User: The target is the Runt domain of human Runt-related transcription factor 3.

Target sequence: SMVDVLADHAGELVRTDSPNFLCSVLPSHWRCNKTLPVAFKVVALGDVPDGTVVTVMAGNDENYSAELRNASAVMKNQVARFNDLRFVGRSGRGKSFTLTITVFTNPTQVATYHRAIKVTVDGPREPRR

Starting binder: SIAMLKRQLRAIKRRMRKSKKKIERLADEGDPEELRDQKNLAKMLEGVYKHIKKELKEAKRQAQ

Co-folded model of the target and the binder:
Amino acid sequence: SMVDVLADHAGELVRTDSPNFLCSVLPSHWRCNKTLPVAFKVVALGDVPDGTVVTVMAGNDENYSAELRNASAVMKNQVARFNDLRFVGRSGRGKSFTLTITVFTNPTQVATYHRAIKVTVDGPREPRR
Amino acid sequence: SIAMLKRQLRAIKRRMRKSKKKIERLADEGDPEELRDQKNLAKMLEGVYKHIKKELKEAKRQAQ
């Protein structure tokens, strides 16, 4: 299935615009409000204390601040693992969301994952019957 | 940019070294769940390091 193809990328990380943070690769296209195939993670390359809150916001020029579910996590051992992060808001025809990752150190650190995921009502492809 | 890719590679390498040392300490007396988490992190870092090295090589080639 299409999910099996995405599973080959499970656990892979991608660069953000910050040299200090990496995050999980997201599927390029996903159904709104559906559990992701792999938990979204943010990895801190510099020291970030355990217990530090990390949040995600999603947006683009169509949907400035999309509704998300479970968009907060806590750093442990340089990894913040989001428990069932979901994209409820849709990204718009032919458009993807850019993610803004905020790490609540003092001062606050921000990393951006550009053009991360397209979110639609139907998702990438209907199952064949 | 080339400069940013080099910074990211250095940061990843530093974290890989720290992760390796932490795995060594955890292997003796550490919490098994924490050890598993650290091994998973080390594997993810190794994968992304290789990918970014390829990006840097391509960026240098295009700058010629």

All structures here, and all verdicts on whether a swap strengthens, weakens or maintains binding, are computed rather than measured.

The first candidate is M4->V/R15->H/E34->Y. Binder M4 touches target P19, binder R15 holds target L45, D47 and Q78, and binder E34 meets target N77. What happens?

Reply: It is predicted to bind far worse, so the start remains the incumbent, the best design so far. No reliable pose emerges. Histidine probably cannot replace arginine's salt bridge to target D47, though any of the swaps could contribute.

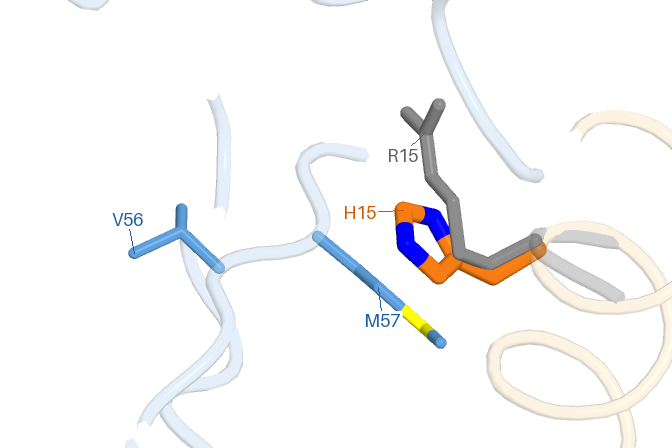
R15->H near target V56 and M57, with the old binder overlaid on the new pose, the old side chain gray, the new orange and target residues blue. Dashes in these pictures mark polar contacts in a single prediction; the text counts only contacts that most of the models share.

User: What about L5->M/R7->M/Q62->A? Binder L5 rests on target R15 and binder R7 on target P19, while binder Q62 has no lasting contact.

Reply: The modelled interface improves, making this the incumbent. Both methionines keep the same partners, and the alanine has none. An uncharged side chain may suit the proline ring better, but the contacts leave the gain unexplained.

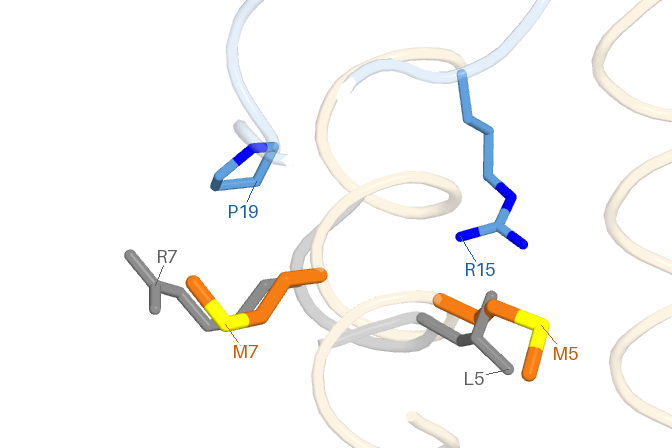
L5->M/R7->M beside target R15 and P19.

User: And M5->Y/Q8->T/Q38->S? Binder M5 touches target R15, binder Q8 hydrogen-bonds to that arginine and the backbone of target T16 and S18, and binder Q38 grazes target N77.

Reply: These swaps are expected to hurt badly. The binder's placement becomes uncertain, perhaps because threonine is too short for glutamine's hydrogen bonds.

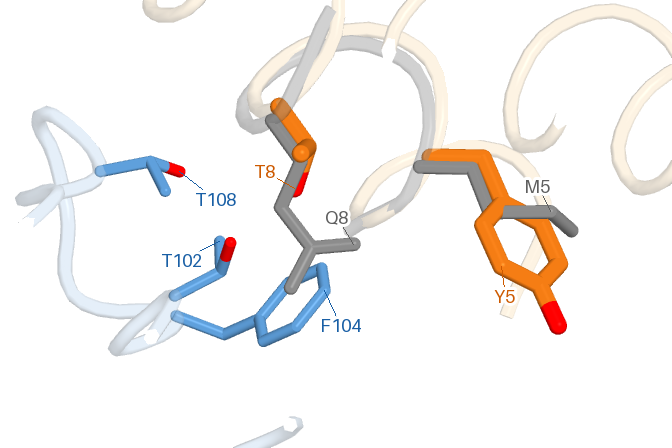
M5->Y/Q8->T near target T102, F104 and T108, with the old binder overlaid on the new pose.

User: Binder M5 and V48 lie against target R15 and L13, respectively. How does M5->S/V48->L fare?

Reply: The predicted effect is strongly negative. Serine hydrogen-bonds to target R15 and leucine meets target L22, but binder I12 loses that same partner and binder Q8 loses its backbone bonds. The larger leucine may shift how the helices sit.

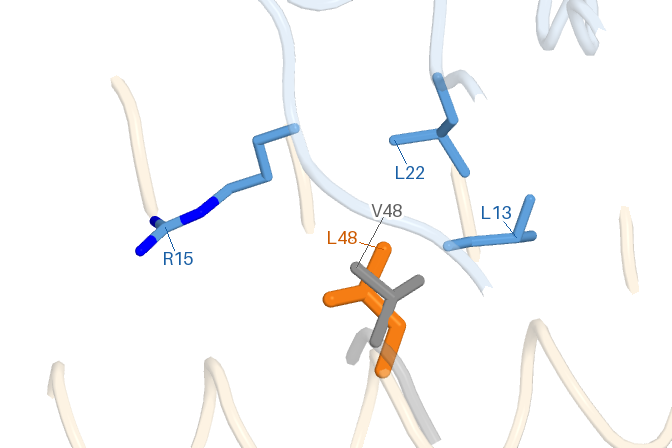
V48->L among target L13, R15 and L22.

User: What of A11->L/I52->F? Binder A11 touches target L45, and binder I52 touches target R15.

Reply: This candidate is predicted to bind better and takes over. Leucine spans target P19 and L45, while phenylalanine covers target V14, R15 and L22. The broader nonpolar contact plausibly helps, though neither swap is tested alone.

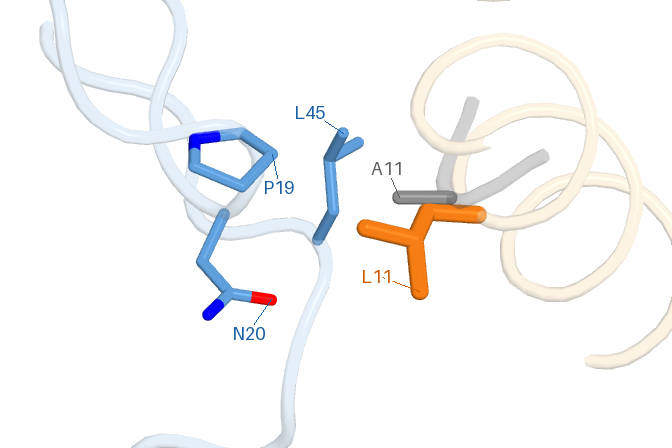
A11->L beside target P19, N20 and L45.

User: Next is L11->A/K21->R/H51->N. Of these binder residues, only L11 has steady partners, target P19 and L45.

Reply: The modelled interface deteriorates. Alanine gives up target P19, asparagine only brushes target E12, and binder V48 and F52 lose target L22. Reduced packing across both helices may be responsible.

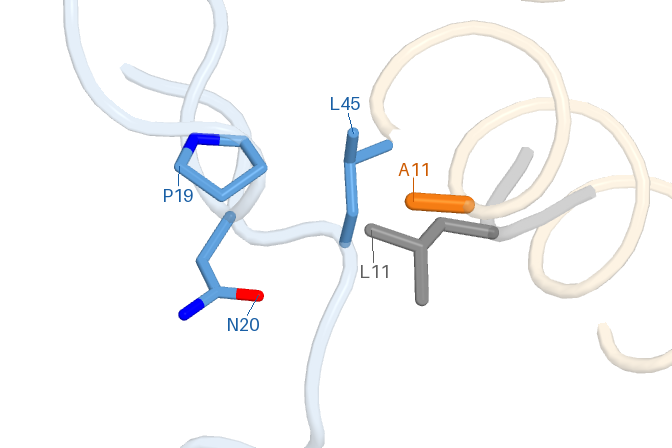
L11->A with target P19, N20 and L45.

User: And L41->W/M44->V/E55->D? Binder L41 skims the patch around target V43 and V79, binder M44 touches target L13, and binder E55 pairs with target R15.

Reply: They are predicted to impair binding severely. Aspartate keeps the salt bridge, but tryptophan now meets target L6 and V79, and valine target L6 and H9. The altered side-chain sizes may seat the second helix poorly.

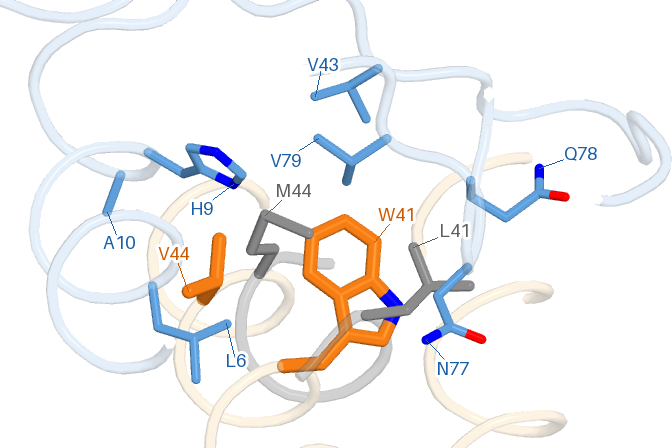
L41->W/M44->V among target L6, H9, V43 and V79.

User: How about L11->A/N40->E? Binder L11 spans target P19 and L45, and binder N40 has no regular partner.

Reply: Predicted binding is about unchanged, so the incumbent stays. Glutamate forms a salt bridge with target K41 while alanine loses target P19, and the two effects may cancel.

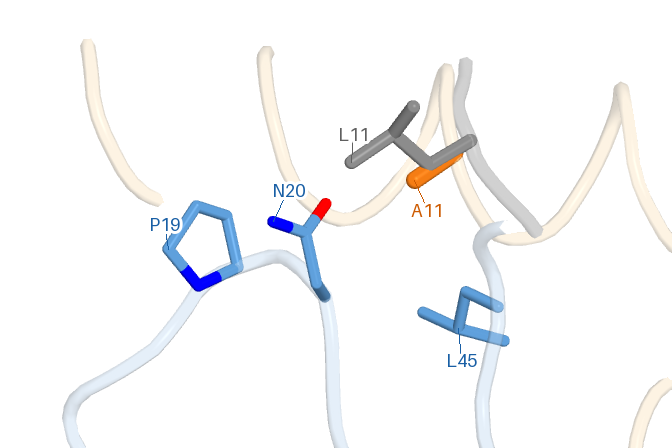
L11->A facing target P19, N20 and L45.

User: Consider R15->L/F52->E/K54->F. Binder R15 holds target L45, D47 and Q78, binder F52 covers target V14, R15 and L22, and binder K54 is unengaged.

Reply: It is predicted to bind much worse. Leucine retains only packing against target L45, and glutamate trades the ring's contacts for a salt bridge to target R15. Losing both arginine's polar bonds and the nonpolar cover is the likely cost.

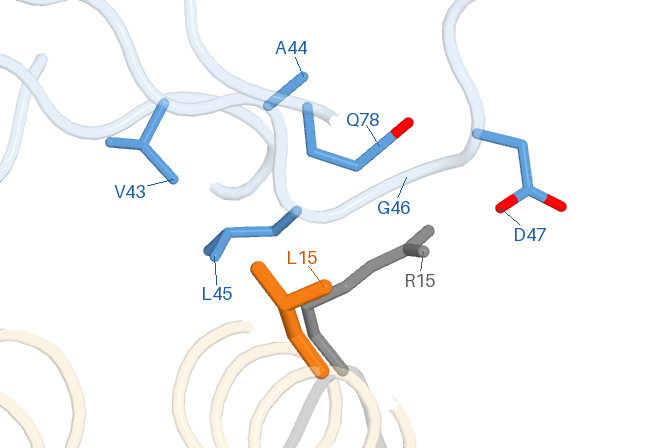
R15->L near target L45, D47 and Q78.

User: What does M7->Y/L11->Y/K18->Y do? Binder M7 and L11 share target P19, the leucine also touches target L45, and binder K18 pairs with target D47.

Reply: The predicted effect is large and negative, with no dependable binding arrangement. Three bulky rings may crowd the target's loops, and tyrosine cannot supply lysine's charge.

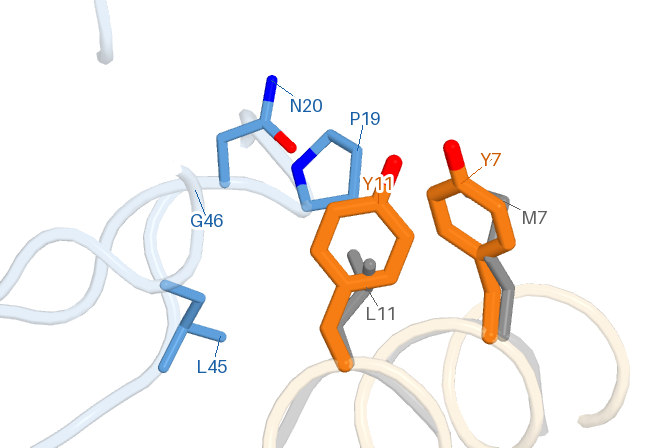
M7->Y/L11->Y beside target P19, N20, L45 and G46.

User: And Q8->V/E55->Y? Binder Q8 hydrogen-bonds to target R15 and the backbone of target P19, while binder E55 forms a salt bridge with the same arginine.

Reply: The modelled interface deteriorates sharply. Valine touches both of glutamine's partners without hydrogen bonding, and tyrosine finds no stable contact. This suggests that target R15 needs polar partners as well as packing.

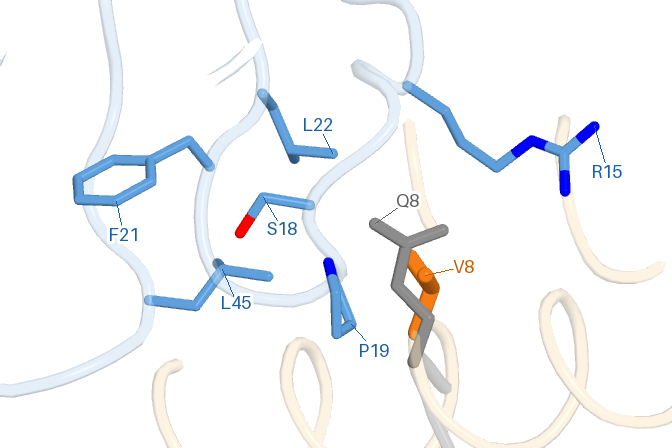
Q8->V among target R15, S18, P19 and L22.

User: Binder V48 sits against target L13 and L22, and binder H51 has no steady partner. What about V48->I/H51->D?

Reply: The pair is expected to hurt. Isoleucine adds target A10 and aspartate grazes target A10 and G11, but binder Q8 stops packing against target P19. As with leucine, extra bulk at binder position 48 may disturb the fit elsewhere.

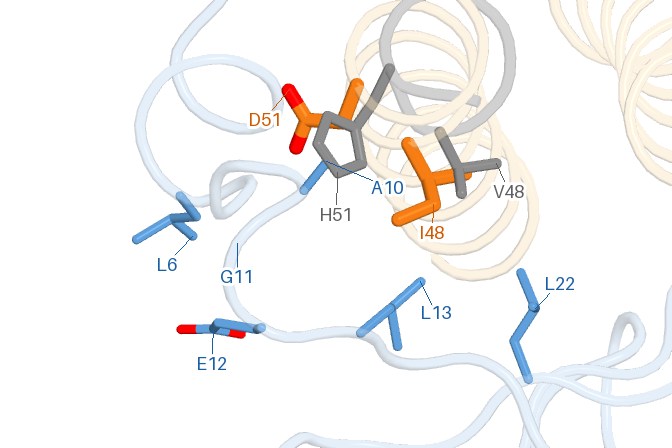
V48->I/H51->D near target A10, G11, L13 and L22.

User: How does K18->N/E55->Y compare? These binder residues form salt bridges with target D47 and R15, respectively.

Reply: It is predicted to bind far worse and cannot be placed with confidence. Removing a charge pair from each helix probably loosens two anchors together.

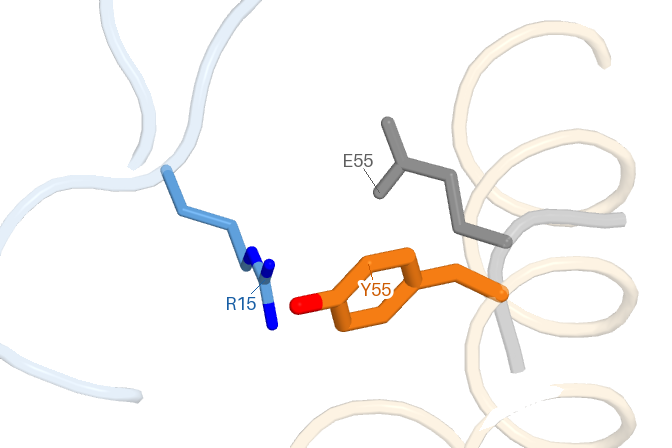
E55->Y with target R15.

User: And Q8->M/R14->K? Binder Q8 hydrogen-bonds to target R15 and P19, while binder R14 makes no persistent contact.

Reply: These swaps are predicted to impair binding. Methionine lies against target R15, P19 and L22 but, like valine, makes neither hydrogen bond. Filling the space appears insufficient without glutamine's amide.

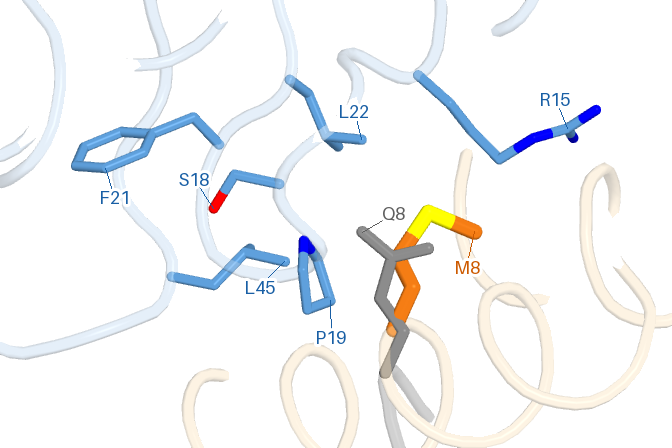
Q8->M among target R15, P19 and L22.

User: What about M5->I/R15->K/H51->N? Binder M5 brushes target R15, binder R15 holds target L45, D47 and Q78, and binder H51 is unengaged.

Reply: The combination is expected to hurt greatly. Lysine keeps the charge but may lack arginine's hydrogen-bonding reach. Without a trustworthy pose, the cause stays uncertain.

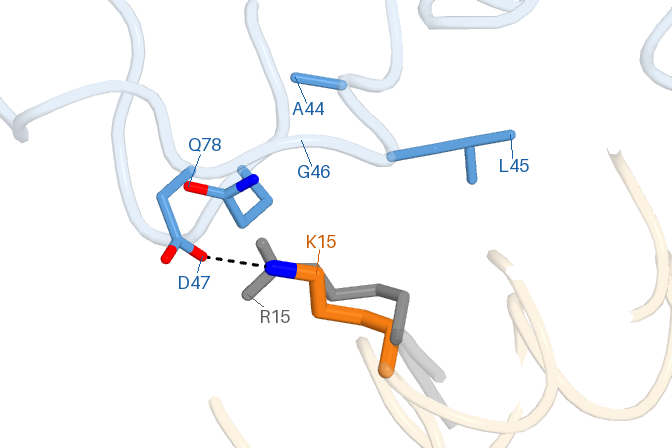
R15->K beside target L45, D47 and Q78.

User: Next is Q38->T/H51->N/F52->I. Binder Q38 grazes target N77, binder H51 has no firm contact, and binder F52 covers target V14, R15 and L22.

Reply: The predicted effect is positive, giving a new incumbent. Isoleucine keeps only target R15, and the other new residues have no steady partners. However, binder I12 regains target L22 and binder L41 settles against target V43, so the helices may sit better overall.

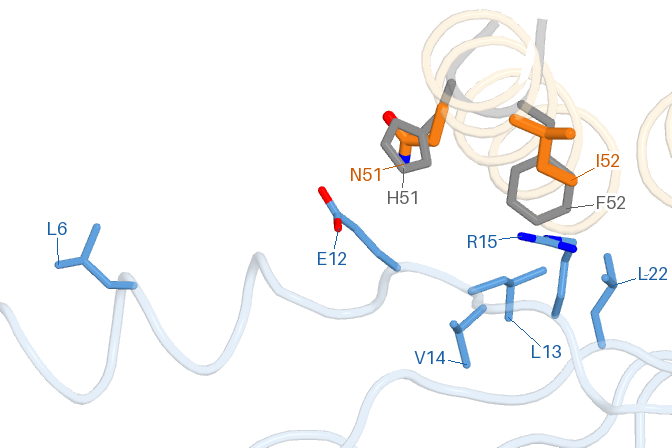
H51->N/F52->I near target E12, V14, R15 and L22.

User: And R15->K/L35->K? Binder R15 has its usual partners, target L45, D47 and Q78, while binder L35 has none.

Reply: This candidate is predicted to bind worse. Binder K15 keeps the packing and salt bridge but loses the hydrogen bond to target L45's backbone. Since binder K35 makes no lasting contact, that bond is the likelier explanation.

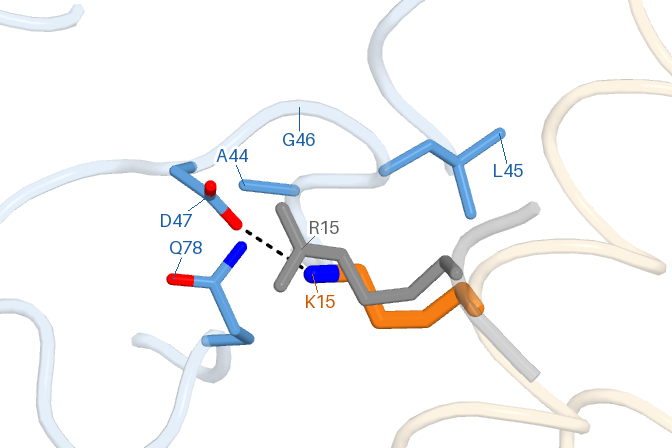
R15->K with target L45, G46, D47 and Q78.

User: How does L11->A/N40->E/V48->A fare? Binder L11 spans target P19 and L45, binder N40 is unpartnered, and binder V48 touches target L13.

Reply: It is predicted to improve binding and becomes the incumbent. Glutamate bridges both target K41 and R81, binder A11 keeps target L45, and binder A48 only skims target L13 and L22. L11->A/N40->E was neutral earlier, so the smaller residue at position 48 may let the helix settle, although the incumbent has also changed since then.

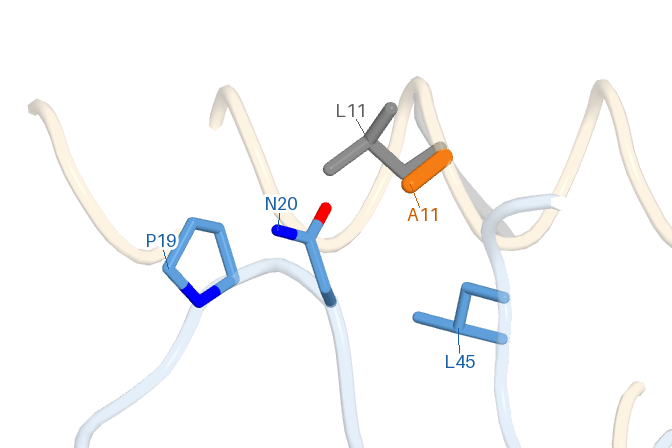
L11->A next to target P19, N20 and L45.

User: What about M5->I/A11->L/I52->F? Binder M5 and I52 touch target R15, and binder A11 touches target L45.

Reply: Expected binding stays about level, and the incumbent holds. Isoleucine only grazes target R15. Leucine adds target P19 and phenylalanine adds target V14 and L22, but binder Q8 loses its backbone bonds and binder M44 loses target L13, perhaps offsetting those gains.

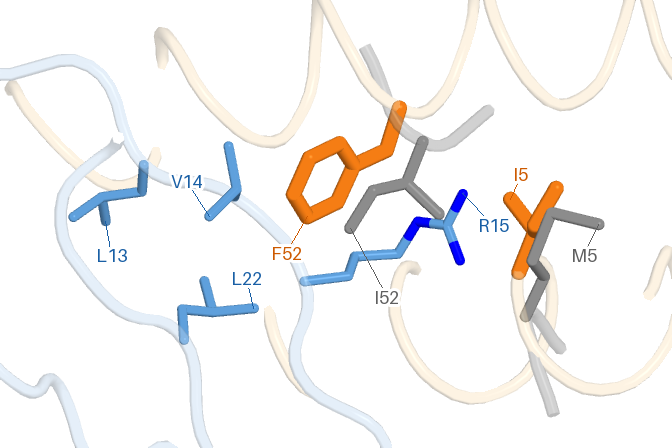
M5->I/I52->F among target L13, V14, R15 and L22.

User: Which design is best overall?

Reply: The one carrying L5->M/R7->M/Q38->T/N40->E/V48->A/H51->N/Q62->A. It is predicted to bind far better than the start, with a confidently modelled interface.

Final binder: SIAMMKMQLRAIKRRMRKSKKKIERLADEGDPEELRDTKELAKMLEGAYKNIKKELKEAKRAAQ

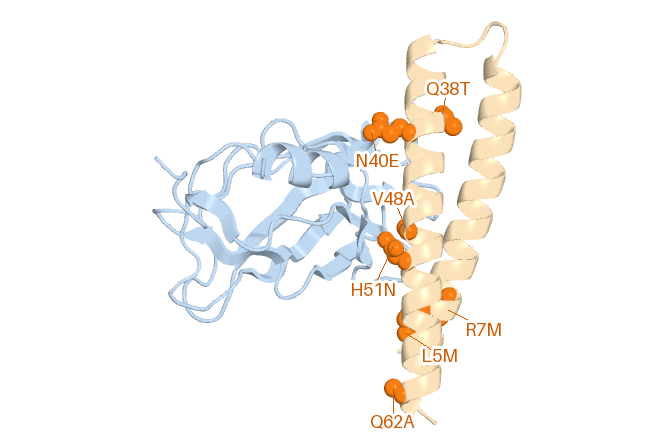
The final complex, with the target pale blue, the binder pale orange and side chains that differ from the start as orange spheres.

User: What does this target want from a binder?

Reply: The predictions favor two polar anchors. Target R15 takes a hydrogen bond from binder Q8, which also bonds to the neighboring loop's backbone, and a salt bridge from binder E55. Target D47 pairs with binder R15 and K18, and the arginine adds a bond to target L45's backbone. In the best design, binder E40 also pairs with target K41 and R81.

Around these anchors, moderate nonpolar side chains are favored: binder M4 and M7 on target P19, binder M5 and I52 on target R15, binder I12 on target L22 and L45, binder L41 on target V43, and binder M44 on target L13. Binder position 11 accepts alanine or leucine, 52 accepts isoleucine or phenylalanine, and 48 seems best kept small.

Because the swaps come in groups, individual effects remain inferences. Still, the predictions argue against replacing the anchors, enlarging binder position 48, putting an acid at 52, or crowding 5, 7, 11 and 41 with large aromatic rings.